# Fitting a nanobody to a PIN domain protein

The target is a PIN domain-containing protein from Cyanophyceae: MKPVFADASYWIALFNRNDDLHAIAAELHRSIEAQNTRIITREMVLTEFLNFFTQAVGRTRQQAANSAMETRQYPNITVIPQTTELFDRALNLYTQRPDKQWSLTDCSSFVLMQDLEIQAALTHDKHFEQAGFQVLMRKVTD

The starting binder is a 113-residue nanobody: QVQLQESGGGLVQPGGSLRLSCAASGTKISDLIMGWYRQAPGKERELVASIILEDGTDYAESVEGRFTISRDNVKNTLYLQMNSLKPEDTAMYYCRDILYNSWGQGTQVTVSS

Predicted structure:
Amino acid sequence: MKPVFADASYWIALFNRNDDLHAIAAELHRSIEAQNTRIITREMVLTEFLNFFTQAVGRTRQQAANSAMETRQYPNITVIPQTTELFDRALNLYTQRPDKQWSLTDCSSFVLMQDLEIQAALTHDKHFEQAGFQVLMRKVTD
Amino acid sequence: QVQLQESGGGLVQPGGSLRLSCAASGTKISDLIMGWYRQAPGKERELVASIILEDGTDYAESVEGRFTISRDNVKNTLYLQMNSLKPEDTAMYYCRDILYNSWGQGTQVTVSS
């Protein structure tokens, strides 16, 4: 199976049962497990995931941190480390596209996906579609 | 910093096999995300095979089942085993370290009757 990239919106939706996209993320998760699909994600993505829960307290904050640590342990999930080289390449893309509202995290994801020729992303973010990638987390009414 | 040296290219008949090697220095190959790319005359460079952390591999559709990427962490060397070669596999083949964006010099593979 071709690998897919997982963005922060996928991890947030999968972790948080009250997220509007939880059902879609859970269904995708079951399909991924059934097909043993390889997931590629980044440390910068997990950083955004954890930062989303900064205002959460107690058990929710701890559970988010535990989920990020467990992600590194799954055999079908690869968390790509942050390097200065990847940051600089992402920043270059960021500066080359002042016409787009792509975050630096978006740009780093796009650079990696281009390098590895990953076609599809577990994300709700339409910036991935603007960059030419397939977006897998679509609401039924989309 | 990371230095990559390819070898193993050459002329081979259709249906033949070649094994490309990419010797790495300046870092441990086990810490890298690496790929083999190829560029045929007049075409864009394309990914052929990749190997990521924990030895996950992926292949271009055009070579799946015929090519195998692997690495030897003791010899610090990446390999591409190419079987059942076709004329359309003719290209300059490059190894690449994706994390630090280092490229080898390339090795020519020519498949011709």

Numbering runs sequentially along each chain, with no antibody scheme. The target site spans strands (I40, I77 to I80), helices (E85, L86, R89, L112, D115, L116) and loops (K2, P3, R38, P81, T83, E117).

Every structure and change in binding here is computed, not measured. Each variant adds one mutation to the incumbent, the best design so far.

## CDR2 and CDR3 along the strand and helices

Binder G56, in CDR2, has no side chain, and the starting design has no reliable placement on the target. Tighter or looser binding after G56F?

Prediction: tighter, making this the incumbent. F56 lies against target R38, and its ring probably gives the loop an anchor.

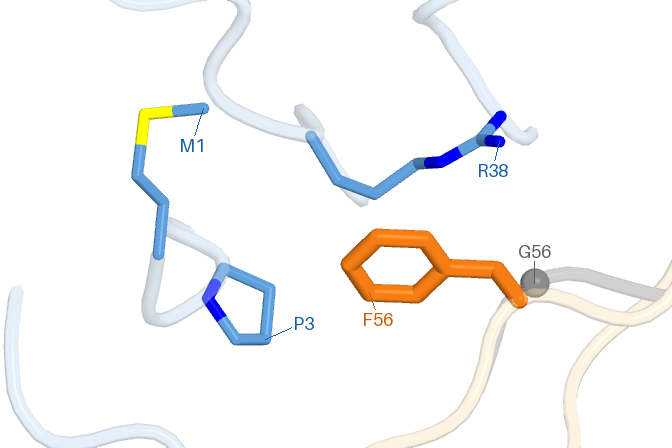
G56F near target M1, P3 and R38, with the old residue gray, the new one orange and target residues blue. Dashes in these pictures mark polar contacts in a single prediction; the text follows the consensus of the predictions, so the two can differ.

Binder L53, in CDR2, only grazes target T78. Is the L53Q variant going to bind worse?

Prediction: no, about equally, so L53 stays. Glutamine hydrogen-bonds to T78, perhaps only repaying the cost of taking its amide out of water.

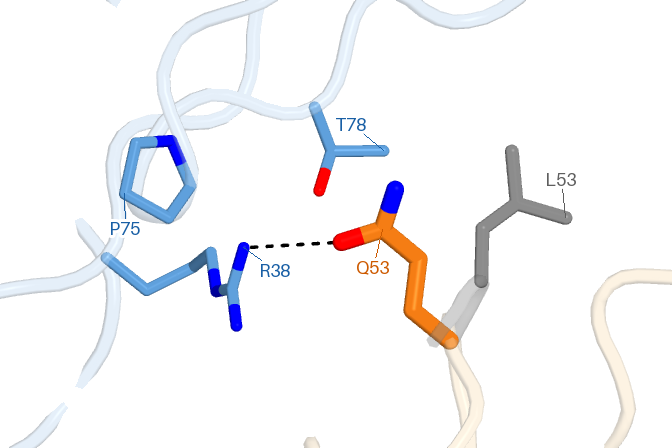
L53Q with target R38, P75 and T78.

Binder S50, in CDR2, lightly brushes target L116. Does the S50N variant bind less or more avidly than the incumbent?

Prediction: less avidly, and serine is kept. The variant cannot be placed with confidence, so no contacts explain the loss, though room may be limited here.

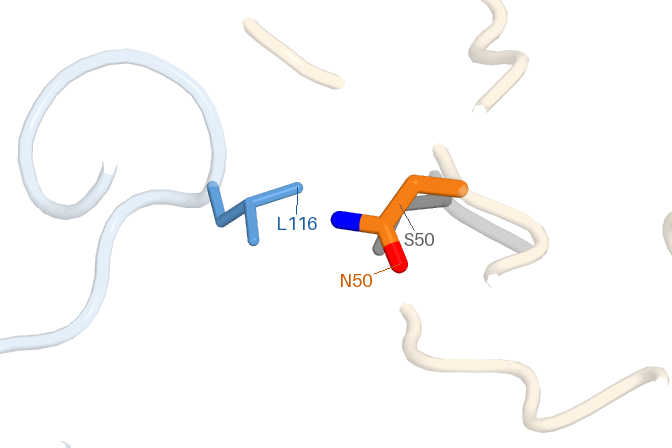
S50N beside target L116.

In CDR3, binder Y100 rests on target T83. Up, down or flat: how does Y100H affect binding?

Prediction: flat, so tyrosine remains. Histidine leans on target E85 instead, apparently trading one ring contact for a comparable one.

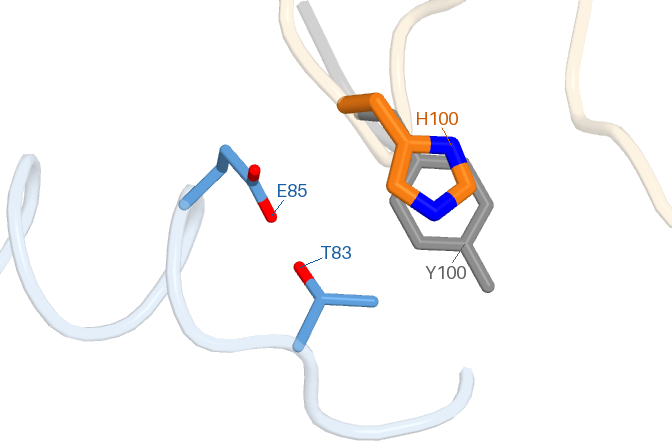
Y100H with target T83 and E85.

## CDR2 around target P3, R38 and T78

Binder D58 forms a salt bridge with target K2 and touches P3. Does D58S give better affinity than the incumbent has?

Prediction: no, poorer affinity, so D58 stays. The binding geometry becomes uncertain, possibly because the lost negative charge helps orient the loop.

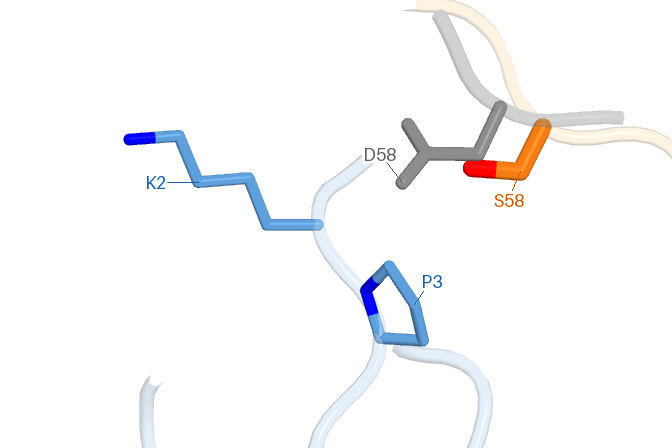
D58S with target K2 and P3.

Binder F56 lies against the positively charged target R38. Should F56D go into the affinity-maturation round?

Prediction: no, it seems to undermine binding. No dependable pose emerges, which suggests that an opposite charge cannot replace the ring's broad surface.

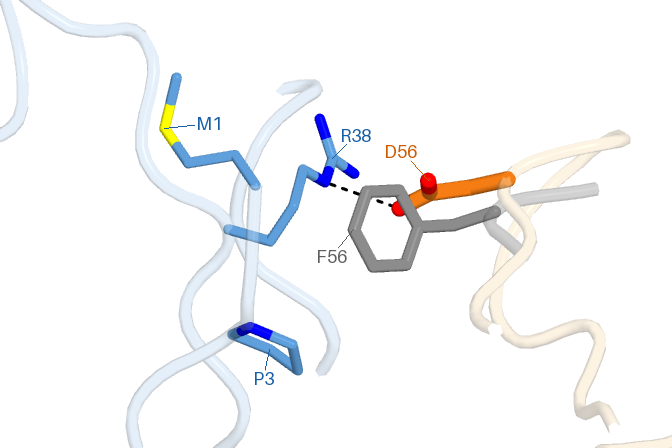
F56D with target M1, P3 and R38.

Binder E54 makes no lasting contact with the target. Tighter or looser binding after E54D?

Prediction: tighter, and the mutation is carried forward. D54 forms a salt bridge with target R38. The charge is unchanged, so the shorter side chain probably holds it in a better place.

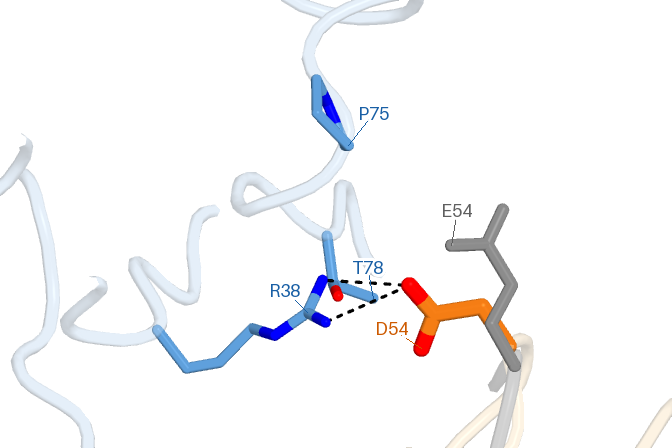
E54D with target R38, P75 and T78.

Binder I52 sits against target T78. Is the I52L variant going to bind worse?

Prediction: no, better, and it becomes the incumbent. L52 keeps T78 and adds target I40 and L116. Leucine is the same size but branches farther from the backbone, which likely suits this hydrophobic patch.

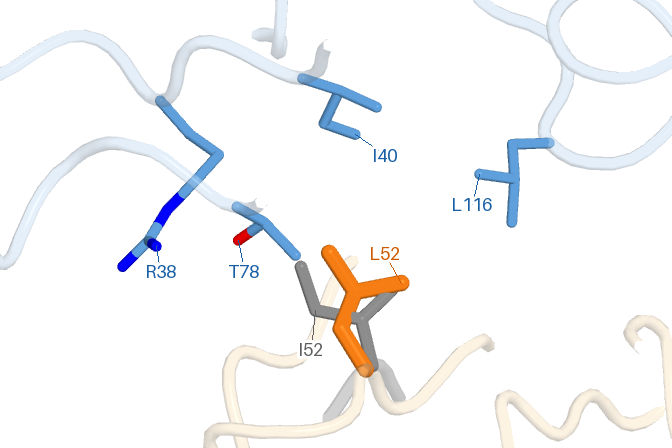
I52L with target R38, I40, T78 and L116.

Binder F56 now covers both target P3 and R38. Does the F56G variant bind less or more avidly?

Prediction: far less avidly, so F56 is retained. Glycine loses P3 and only skims R38, supporting the idea that the ring is an anchor even after its neighbours change.

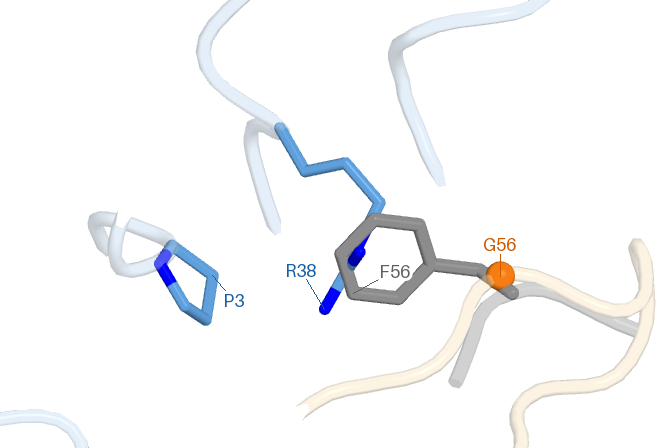
F56G with target P3 and R38.

## The target stretch from T78 to T83

Binder Y100 still rests on target T83, near the acidic E85. Up, down or flat: where does Y100R take binding?

Prediction: down, and the incumbent stands. Arginine hardly reaches E85. Elsewhere, binder L99 gains contact with target I80, while binder L52 loses target L116. Since histidine is tolerated, a ring may suit this position better than a long, flexible cation.

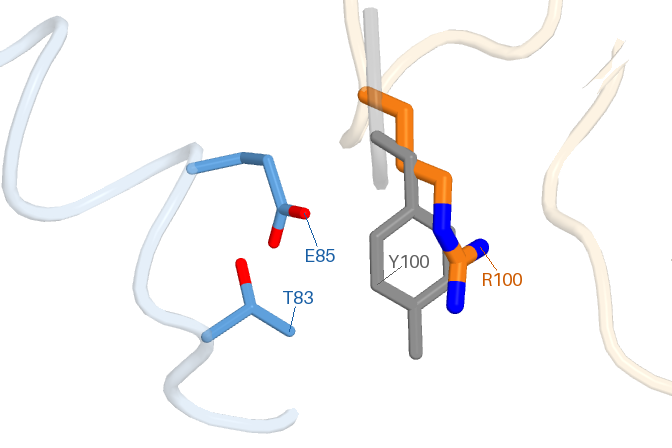
Y100R with target T83 and E85.

Binder L52, in CDR2, nestles among target I40, T78 and L116. Does L52F improve affinity?

Prediction: no, affinity is poorer, so leucine stays. Phenylalanine touches the same residues, leaving the loss unexplained by contacts. With isoleucine also behind leucine, shape seems to matter more than bulk.

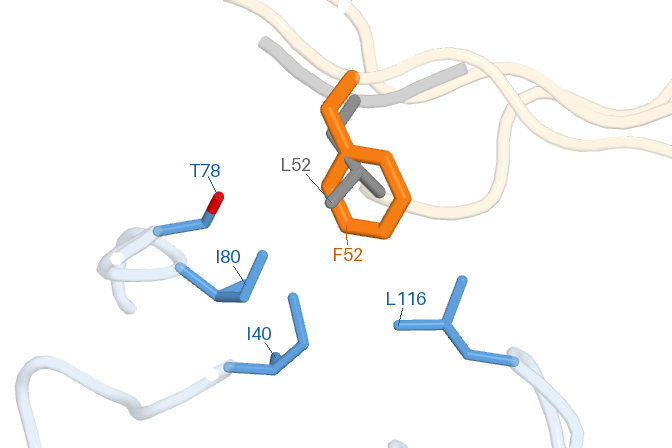
L52F with target I40, T78, I80 and L116.

Binder L99, in CDR3, presses against target P81 and T83, and its backbone hydrogen-bonds to T83. Should L99V go into the affinity-maturation round?

Prediction: no, it seems to undermine binding severely. Valine merely grazes target T83, E85 and L86. Binder Y100 also loses T83, and binder N101 loses its hydrogen bond to E85. The shorter, beta-branched side chain may unseat this whole stretch of loop.

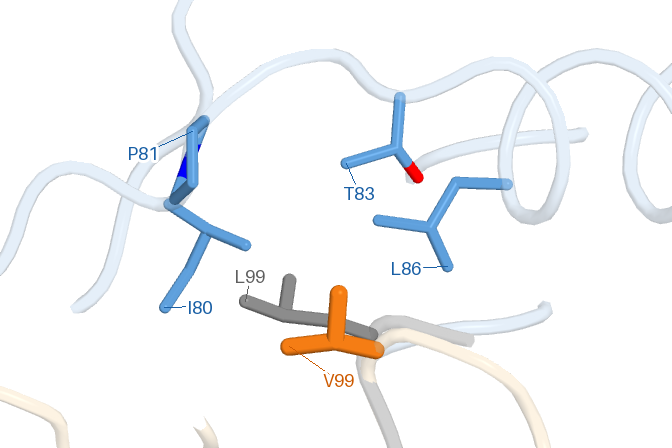
L99V with target I80, P81, T83 and L86.

Binder L53, in CDR2, now leans on target P81. Tighter or looser binding after L53N?

Prediction: tighter, giving a new incumbent. N53 hydrogen-bonds to the backbone of target V79. Binder D54 gains packing against target T78, although binder N101 loses its bond to target E85. As glutamine brought no gain in an earlier incumbent, the shorter amide may be better placed to meet the strand.

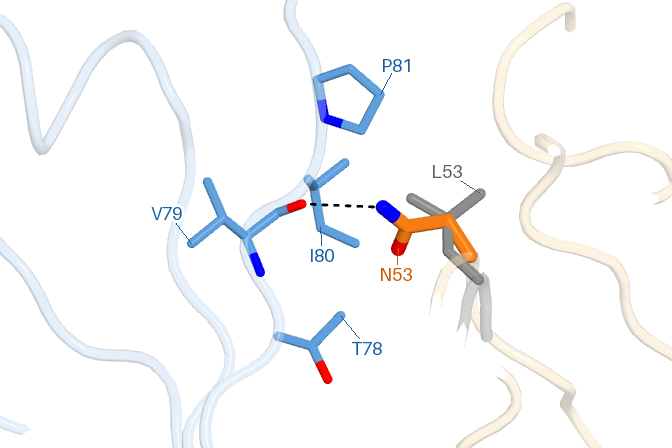
L53N with target T78, V79, I80 and P81.

## CDR1 and CDR3 by target I80 and L116

Binder I33, in CDR1, contacts target I80. Is the I33V variant going to bind worse?

Prediction: no, better, and the mutation is kept. Valine still meets I80, and binder I98 gains contact with target L116. Trimming one carbon may let the neighbouring CDR3 settle closer.

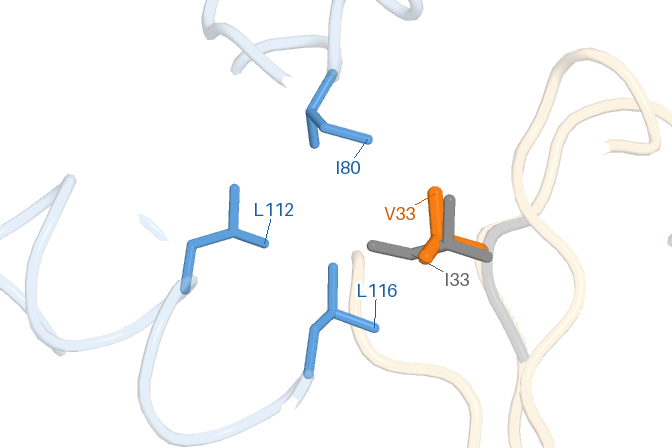
I33V with target I80, L112 and L116.

Binder I98, in CDR3, lies against target D115 and L116. Does the I98Y variant bind less or more avidly?

Prediction: far less avidly, so isoleucine remains. Tyrosine has the same partners, so contacts alone do not explain the drop. Its large ring may fit poorly against the helix.

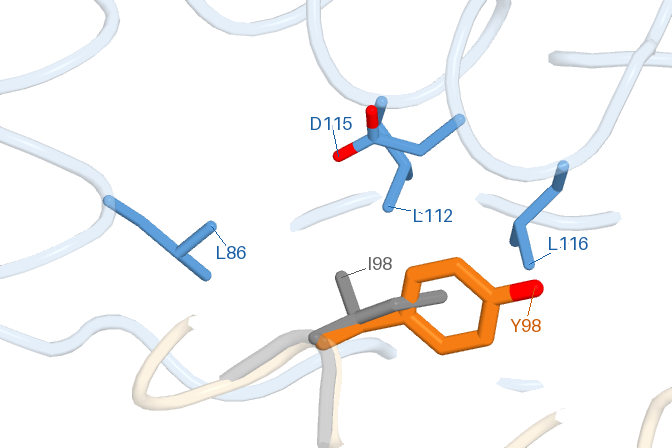
I98Y with target L86, L112, D115 and L116.

## The whole interface

The best design carries I33V, I52L, L53N, E54D and G56F: QVQLQESGGGLVQPGGSLRLSCAASGTKISDLVMGWYRQAPGKERELVASILNDDFTDYAESVEGRFTISRDNVKNTLYLQMNSLKPEDTAMYYCRDILYNSWGQGTQVTVSS

It is predicted to bind far better than the start, with a confidently modelled interface.

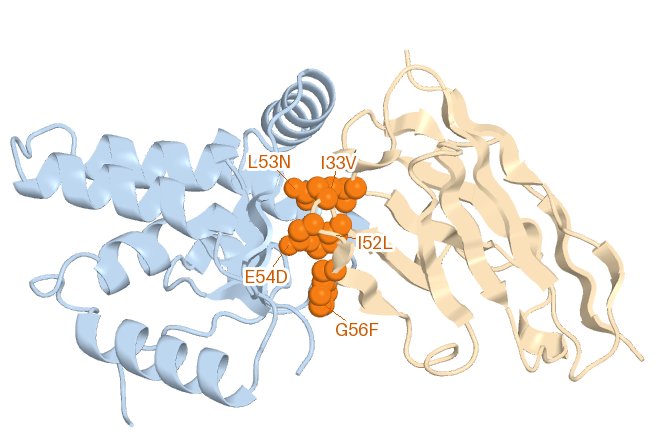
The final complex, with the target pale blue, the binder pale orange and side chains that differ from the start as orange spheres.

In the binder's CDR2, the predictions favor an aromatic ring at 56 against target P3 and R38, and leucine at 52 against target I40, T78 and L116. Short polar side chains suit the positions between them: asparagine at 53 for the target's V79 backbone, and aspartate at 54 for its R38 and T78. Serine is preferred to asparagine at 50, and aspartate to serine at 58, although D58 ends up touching target P3 without its earlier salt bridge.

In CDR1 and CDR3, they favor aliphatic side chains of particular shapes: valine at 33 on target I80, isoleucine at 98 on target D115 and L116, and leucine at 99 by target P81 and T83. Either tyrosine or histidine serves at 100. Binder Y37 and R96 also engage target D115, and binder L47 meets target L116 and E117, but no variant tests them.

The largest predicted losses come from stripping position 56 to glycine, shortening 99 to valine and enlarging 98 to tyrosine. The predictions also discourage phenylalanine at 52, and swapping the rings at 56 and 100 for charged side chains, even with an opposite charge nearby on the target.